Side-chain substitutions in a minibinder against a ChrR-like cupin protein

The starting design is a 70-residue helical minibinder set against a ChrR-like cupin domain-containing protein from Actinomycetes. The target sequence used here may be a single domain of that protein.

Target sequence: MTETLGPPVGHVHSAALPWVTAGPVGLQVLRVSPDTWVVRNRFQAGFRLPKHKHTGGVHAYTFSGRWQYAEYGIDYVAGTFIYEPPGSIHTLTVQEDSDILFTIQGAFIEFDEQENISGIVDGESTLNAYYALCDASGIPRPEGILR

Starting design: MLTEEERREEERIDRALRIILERLEDPEARQVVRLLIEGGDFSELNIREVFRSLDLEEYWEFVRKIIDAV

Computed backbone of the complex, before any changes:
């Protein structure tokens, strides 16, 4: 009796995906599903993502650089793994050019200086932004992003 | 690229969000709905999580009923 393998395992090598940039932010999108998105970011030193709240959990792994969630004051460097529980709130600051993998559930909610909600970001909005940046850069939209 | 099913679902959610925006009076809840419409690609699960995380879950039953009706 032959056992089935279930749904197929997918893969993508990150080198096969174009990097796009929006100012100090480099972005690759590796996977987008209805509730989970996986991105790799290259942040230039000096970049700041203002205070934001995650609806779901986040796992992050740092390949290189030095950055912080400013409220904690801990340097995250190569080899650092971070778990952010649902509901976490923080400000991302980058002290040295950093390369980070994020696995994100749900969305994050951005706040302005007056603490009003100023933005909401999820996997599909990020994928659409990624494709728009590919288009603007004359780069074909990649076909290998996992779903 | 979205599958055809995913595109149809996004269009349905967009229609629902626009109806919800017309009926909501609370300024904060209205701002959330505007931002979700501007994002354009939120799943029903993510929409609930946004409302819950912002202490707006009291509006979720209203939101859900409209999403289910379209």
């Amino acid at each position: 009796m032959t056992e089935t393998l279930g749904p197929p395992v997918g893969h993508v090598h990150s080198a096969a995906l174009p990097w796009v940039t929006a100012g100090p932010v480099g972005l690759q999108v590796l996977r987008v599903s209805p509730d989970t998105w996986v991105v790799r970011n290259r942040f230039q030193a000096g970049f700041r993502l203002p205070k934001h709240k995650h609806t779901g959990g986040v796992h992050a792994y740092t390949f290189s650089g030095r950055w912080q969630y400013a409220e904690y004051g801990i340097d995250y460097v190569a080899g650092t793994f971070i778990y952010e529980p649902p509901g976490s709130i923080h400000t991302l600051t980058v002290q040295e050019d950093s390369d980070i993998l994020f696995t994100i559930q749900g969305a994050f909610i951005e706040f302005d200086e007056q603490e009003n909600i100023s933005g909401i970001v999820d996997g599909e909005s990020t994928l659409n932004a990624y494709y728009a940046l590919c288009d603007a850069s004359g780069i074909p939209r990649p076909e290998g992003i996992l779903r | 690229m979205l599958t055809e099913e995913e595109r149809r679902e996004e269009e349905r959610i967009d229609r629902a969000l626009r109806i919800i925006l017309e009926r909501l009076e609370d300024p904060e809840a209205r701002q959330v709905v505007r931002l979700l419409i501007e994002g354009g690609d939120f799943s029903e699960l993510n929409i609930r999580e946004v409302f819950r995380s912002l202490d707006l879950e009291e509006y979720w039953e209203f939101v859900r009923k409209i999403i289910d009706a379209v």

The binder's second and third helices make most of the contact. Its L35 lies along target residues I117 to I120, its L36, F42 and V50 gather around target I120, and its L54 rests against target I109 and I117. Binder N46 and S53 add hydrogen bonds, while binder E10 and D41 sit near the target's E124. Every structure and binding outcome here is a computational prediction, and none comes from an assay.

Each round compares a variant with the baseline, the best design up to that point. All substitutions are in the binder.

In round 1, Q31F likely makes the design a far looser binder than the baseline. Q31, on the second helix, hydrogen-bonds to the backbone of target I117, and with phenylalanine there the binder cannot be placed reliably. The ring cannot make that bond and may be too bulky for the site, though the cause remains uncertain. Q31 stays.

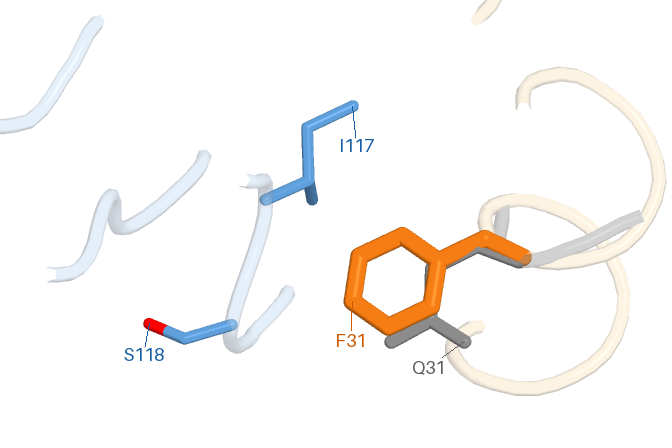
Q31F near target I117 and S118, with the variant laid onto the earlier pose, the old side chain in gray, the new one in orange and target residues in blue. Throughout, dashed lines are the polar contacts of just the one model drawn; a bond that most other predictions lack is treated as absent in the text.

In round 2, the predicted interaction between the target and the M1W variant suffers badly. M1, at the binder's tip, only grazes target Y131 and R147, and the variant has no dependable pose. Such light contacts do not explain so large a loss. The baseline keeps M1.

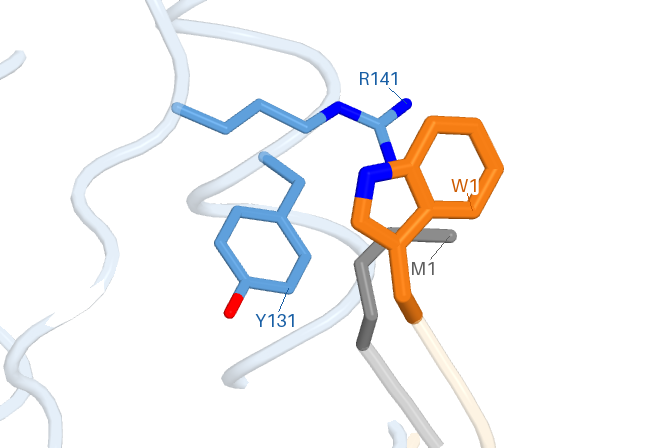
M1W, laid onto the earlier pose, beside target Y131 and R141.

With D41Q in round 3, predicted binding improves. D41, in the binder loop after the second helix, hydrogen-bonds to target N128 but holds its negative charge against target E124. Q41 instead makes a backbone-to-backbone hydrogen bond with target S125, and binder S43 settles against target P34. Removing the charge probably relieves repulsion and lets the loop sit more comfortably. D41Q enters the baseline.

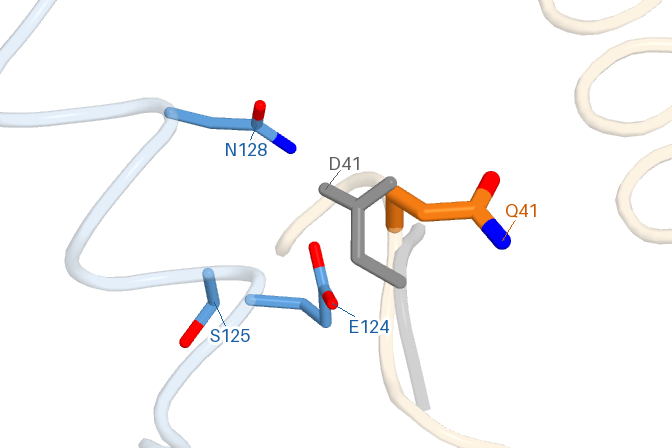
D41Q with target E124, S125 and N128.

When you put L45I into the binder in round 4, computed affinity for the target holds about level. L45, early in the third helix, leans on target D35, whereas isoleucine only brushes target P34 and D35. Loosening this contact costs little, which suggests that a nonpolar side chain gains little from lying against the aspartate. L45 is retained.

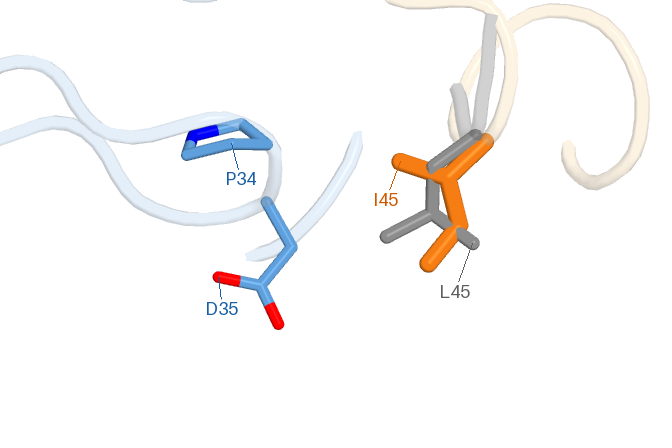
L45I beside target P34 and D35.

In round 5, Q31N + L54A is expected to give a much looser binder. N31 preserves the hydrogen bond to the backbone of target I117, but A54 scarcely reaches target I109 and I117, which leucine covers. Among other shifts, binder V50 loses target I109, and binder E6 gains a salt bridge to target R147. Lost hydrophobic packing is a plausible cause, although the substitutions arrive together and their effects cannot be separated. Neither is kept.

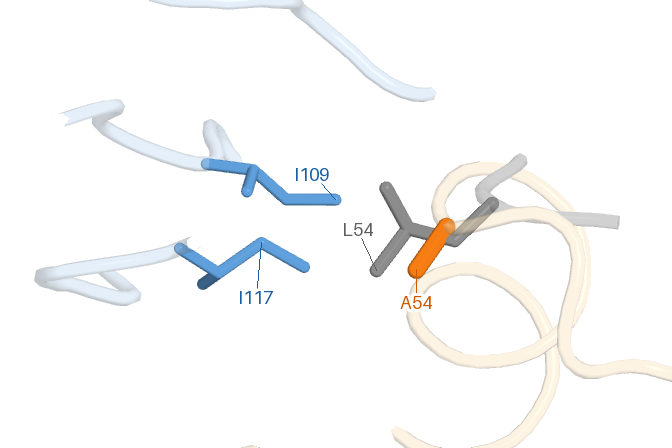
L54A with target I109 and I117.

Round 6 tries L45A + V50G, and the modelled interaction suffers severely. In the baseline, binder L45 touches target D35 and binder V50 nestles against target I109 and I120; the variant cannot be positioned with confidence. Both substitutions remove nonpolar surface, and glycine also tends to destabilize a helix, so either or both could be responsible. The baseline stands.

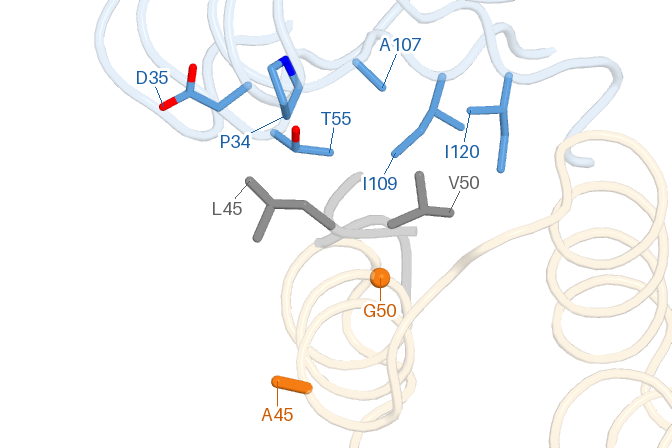
L45A + V50G among target P34, D35, T55, A107, I109 and I120.

With V50H in round 7, predicted binding weakens sharply. Valine's contact with target I109 and I120 gives way to an uncertain pose. Histidine is larger and more polar, so the likely reading is that this spot between isoleucines suits a compact hydrophobic side chain. V50 stays.

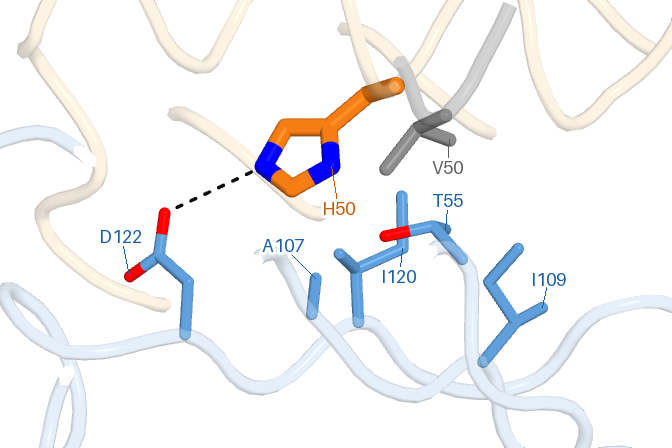
V50H with target T55, A107, I109, I120 and D122.

When you introduce F42K in round 8, computed affinity falls steeply. In this baseline, the binder's F42 spreads across target I120, V121, D122 and S125. Lysine finds no lasting contact, and its loop neighbours let go too: Q41 loses its bond to target S125, and S43 loses packing with target P34 and a backbone bond to target D122. The ring appears to anchor the loop in this design, and F42K is dropped.

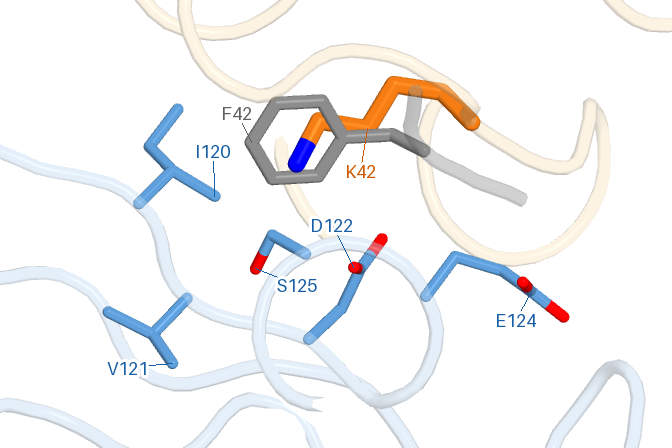
F42K with target I120, V121, D122, E124 and S125.

In round 9, L54K likely makes a far looser binder. L54 sits against target I109 and I117, and no trustworthy placement emerges with lysine. Burying a charge against hydrocarbon means stripping away its water with no partner to compensate, which could account for the loss. L54 remains.

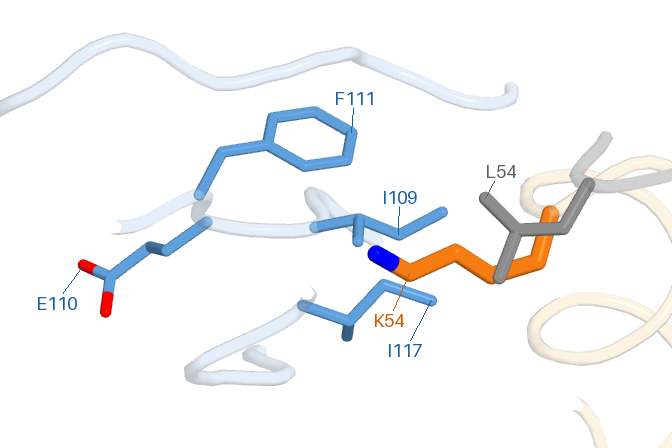
L54K, laid onto the earlier pose, near target I109, E110, F111 and I117.

In round 10, the predicted interaction between the target and the Q41V variant benefits. Glutamine's backbone bond to target S125 is exchanged for valine packing against target I120, V121 and D122. Binder F42 comes away from target I120, so valine seems to take over part of the ring's job while keeping position 41 uncharged.

The changes reach beyond the loop. Binder M1 gains a backbone hydrogen bond to target Y131, binder E6 forms a salt bridge with target R147, and binder E10 comes close to the like-charged target E124. Binder E28 loses its packing, and Q31 its hydrogen bond, at target I117. V41 is carried forward.

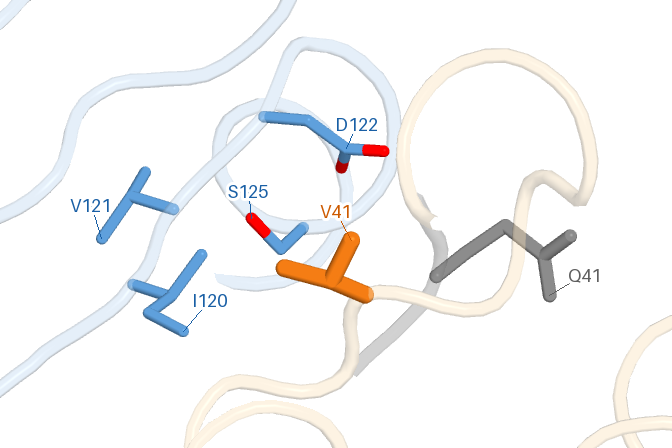
Q41V with target I120, V121, D122 and S125, the old binder laid onto the new pose.

With E10R in round 11, predicted binding holds roughly steady. The substitution removes a negative charge on the first helix near target E124, but arginine only skims target E124 and N128. A charge reversal that looks attractive on paper forms no salt bridge here, and the baseline keeps E10.

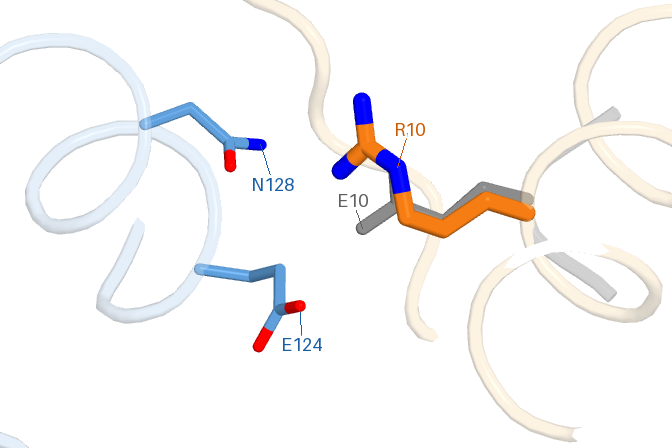
E10R near target E124 and N128.

When you put M1R + L35W into the binder in round 12, computed affinity falls. R1 keeps the backbone bond to target Y131 and trades contact with target R141 for a salt bridge to target E143. W35 covers target I117 to I120 as leucine does and adds a hydrogen bond to the I117 backbone, but binder L54 loses its contact with that same residue. The large indole may crowd L54 aside, though neither substitution is tested alone. Despite the added bonds, both are left behind.

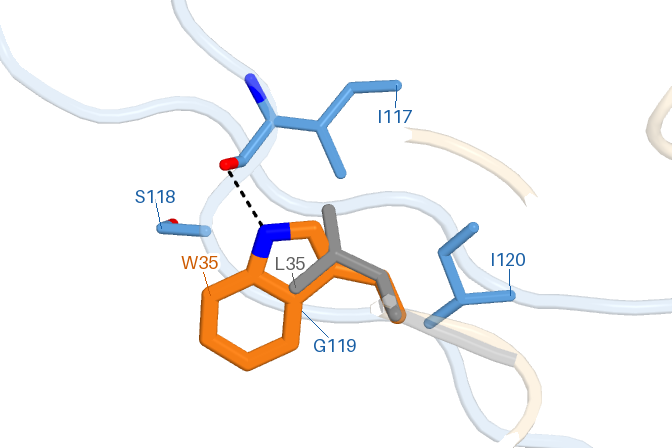
L35W along target I117, S118, G119 and I120.

In round 13, E10R + F42R likely makes the design a tighter binder than the baseline. This time R10 lies against target E124 and forms a salt bridge with it. Binder position 42 makes only glancing contact with target D122, before and after. Binder S43 and N46 gain hydrogen bonds to the backbone of target P34, while binder L45 leaves target D35.

Since E10R alone makes little difference, F42R appears to contribute, by itself or in concert with R10, although its own contacts do not show how. The contrast with F42K may reflect the different side chain or the different background: with V41 present, the phenylalanine has little packing left to lose. Both substitutions join the baseline.

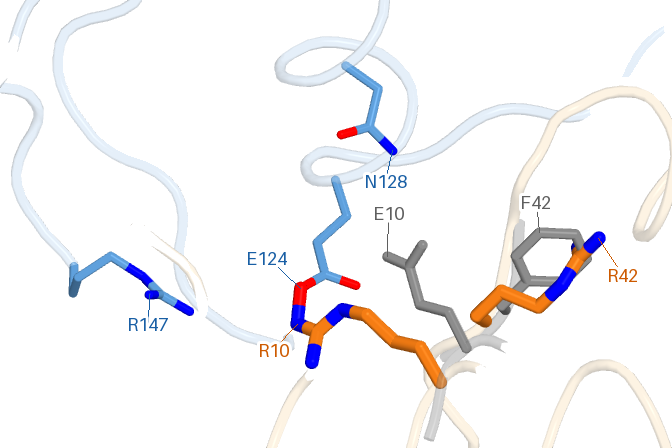
E10R + F42R with target E124, N128 and R147.

In round 14, the modelled interaction of the L54F variant with the target suffers greatly. Phenylalanine still meets target I109 and I117, but neighbouring binder S53 loses its packing against target T55. Hydrophobic character alone seems insufficient here, and the broad, rigid ring may disturb how the third helix sits. L54 stays.

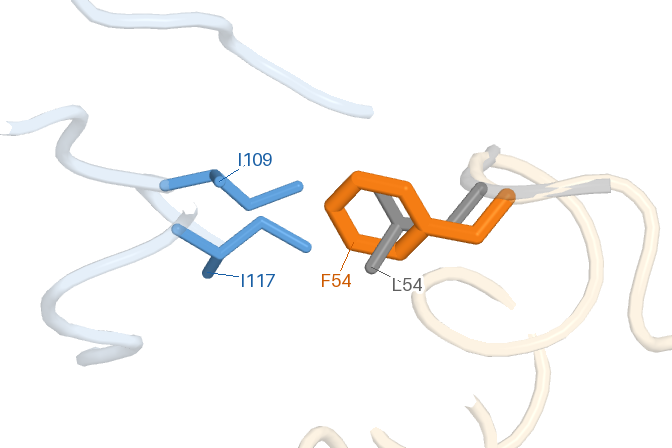
L54F against target I109 and I117.

With L36F in round 15, predicted binding is about unchanged. Either side chain reaches target I120 from the second helix. Binder L45 and V50 pick up contacts with target D35 and I109, respectively, while binder V41 loses target V121 and binder G39 and N46 lose hydrogen bonds. The gains and losses may cancel, and L36 is retained.

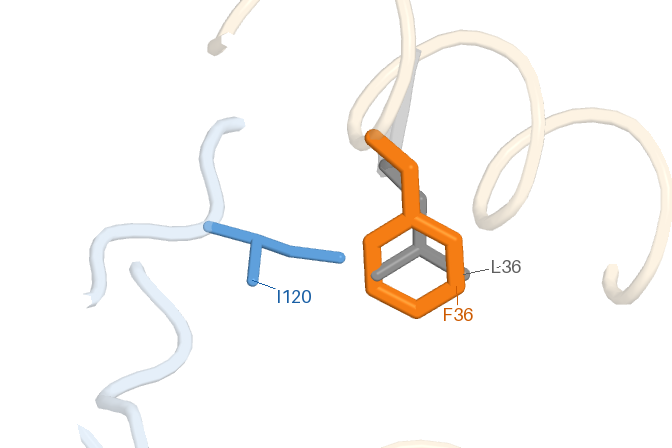
L36F beside target I120.

When you introduce L35I in round 16, computed affinity stays about the same. Isoleucine spans target I117 to I120 just as leucine does, consistent with their similar size and chemistry. Binder L45 regains target D35, and binder G39, V41 and S43 give up contacts, with little net effect. The baseline is unchanged.

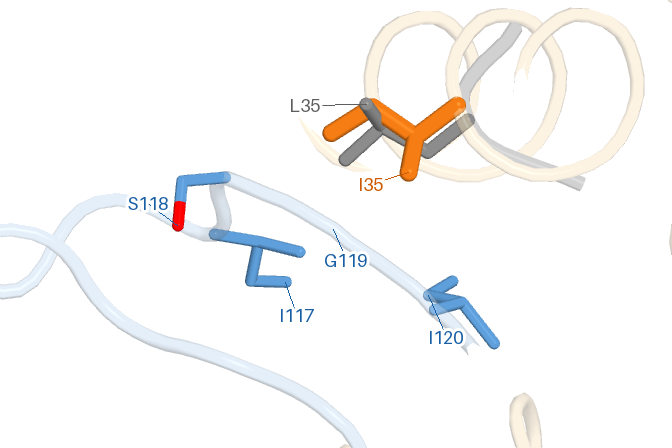
L35I along target I117, S118, G119 and I120.

The best design overall is the round 13 variant, which differs from the start by E10R + D41V + F42R. It is predicted to bind far better than the starting design, and its interface is modelled with confidence.

Final design: MLTEEERRERERIDRALRIILERLEDPEARQVVRLLIEGGVRSELNIREVFRSLDLEEYWEFVRKIIDAV

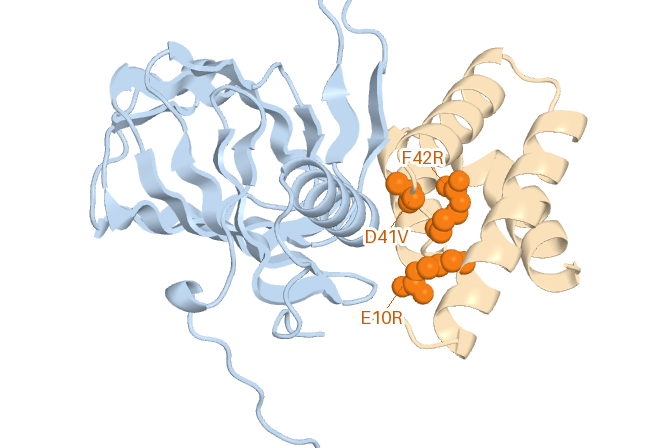
The whole final complex, with the target in pale blue, the binder in pale orange and the side chains that differ from the start as orange spheres.

Against this target, the predictions favor well-fitted aliphatic side chains over the surface formed by its I109, I117 and I120. Binder positions 35, 36, 50 and 54 carry that packing. Position 54 does best with leucine and position 50 with valine, while 35 accepts leucine or isoleucine and 36 accepts leucine or phenylalanine. Around them, binder G39, S43, N46 and S53 supply hydrogen bonds and E6 pairs with target R147, though no substitution tests these positions.

Near the target's acidic D122 and E124, the predictions favor an uncharged residue at binder position 41, with valine the best of those tried, and arginines together at 10 and 42 once that valine is in place. They argue against an acid at 41, lysine or phenylalanine at 54, histidine at 50, and bulky aromatics at 1 or 31. They also disfavor paired changes that shrink 50 or 54, and lysine at 42 while the phenylalanine there still provides the loop's packing.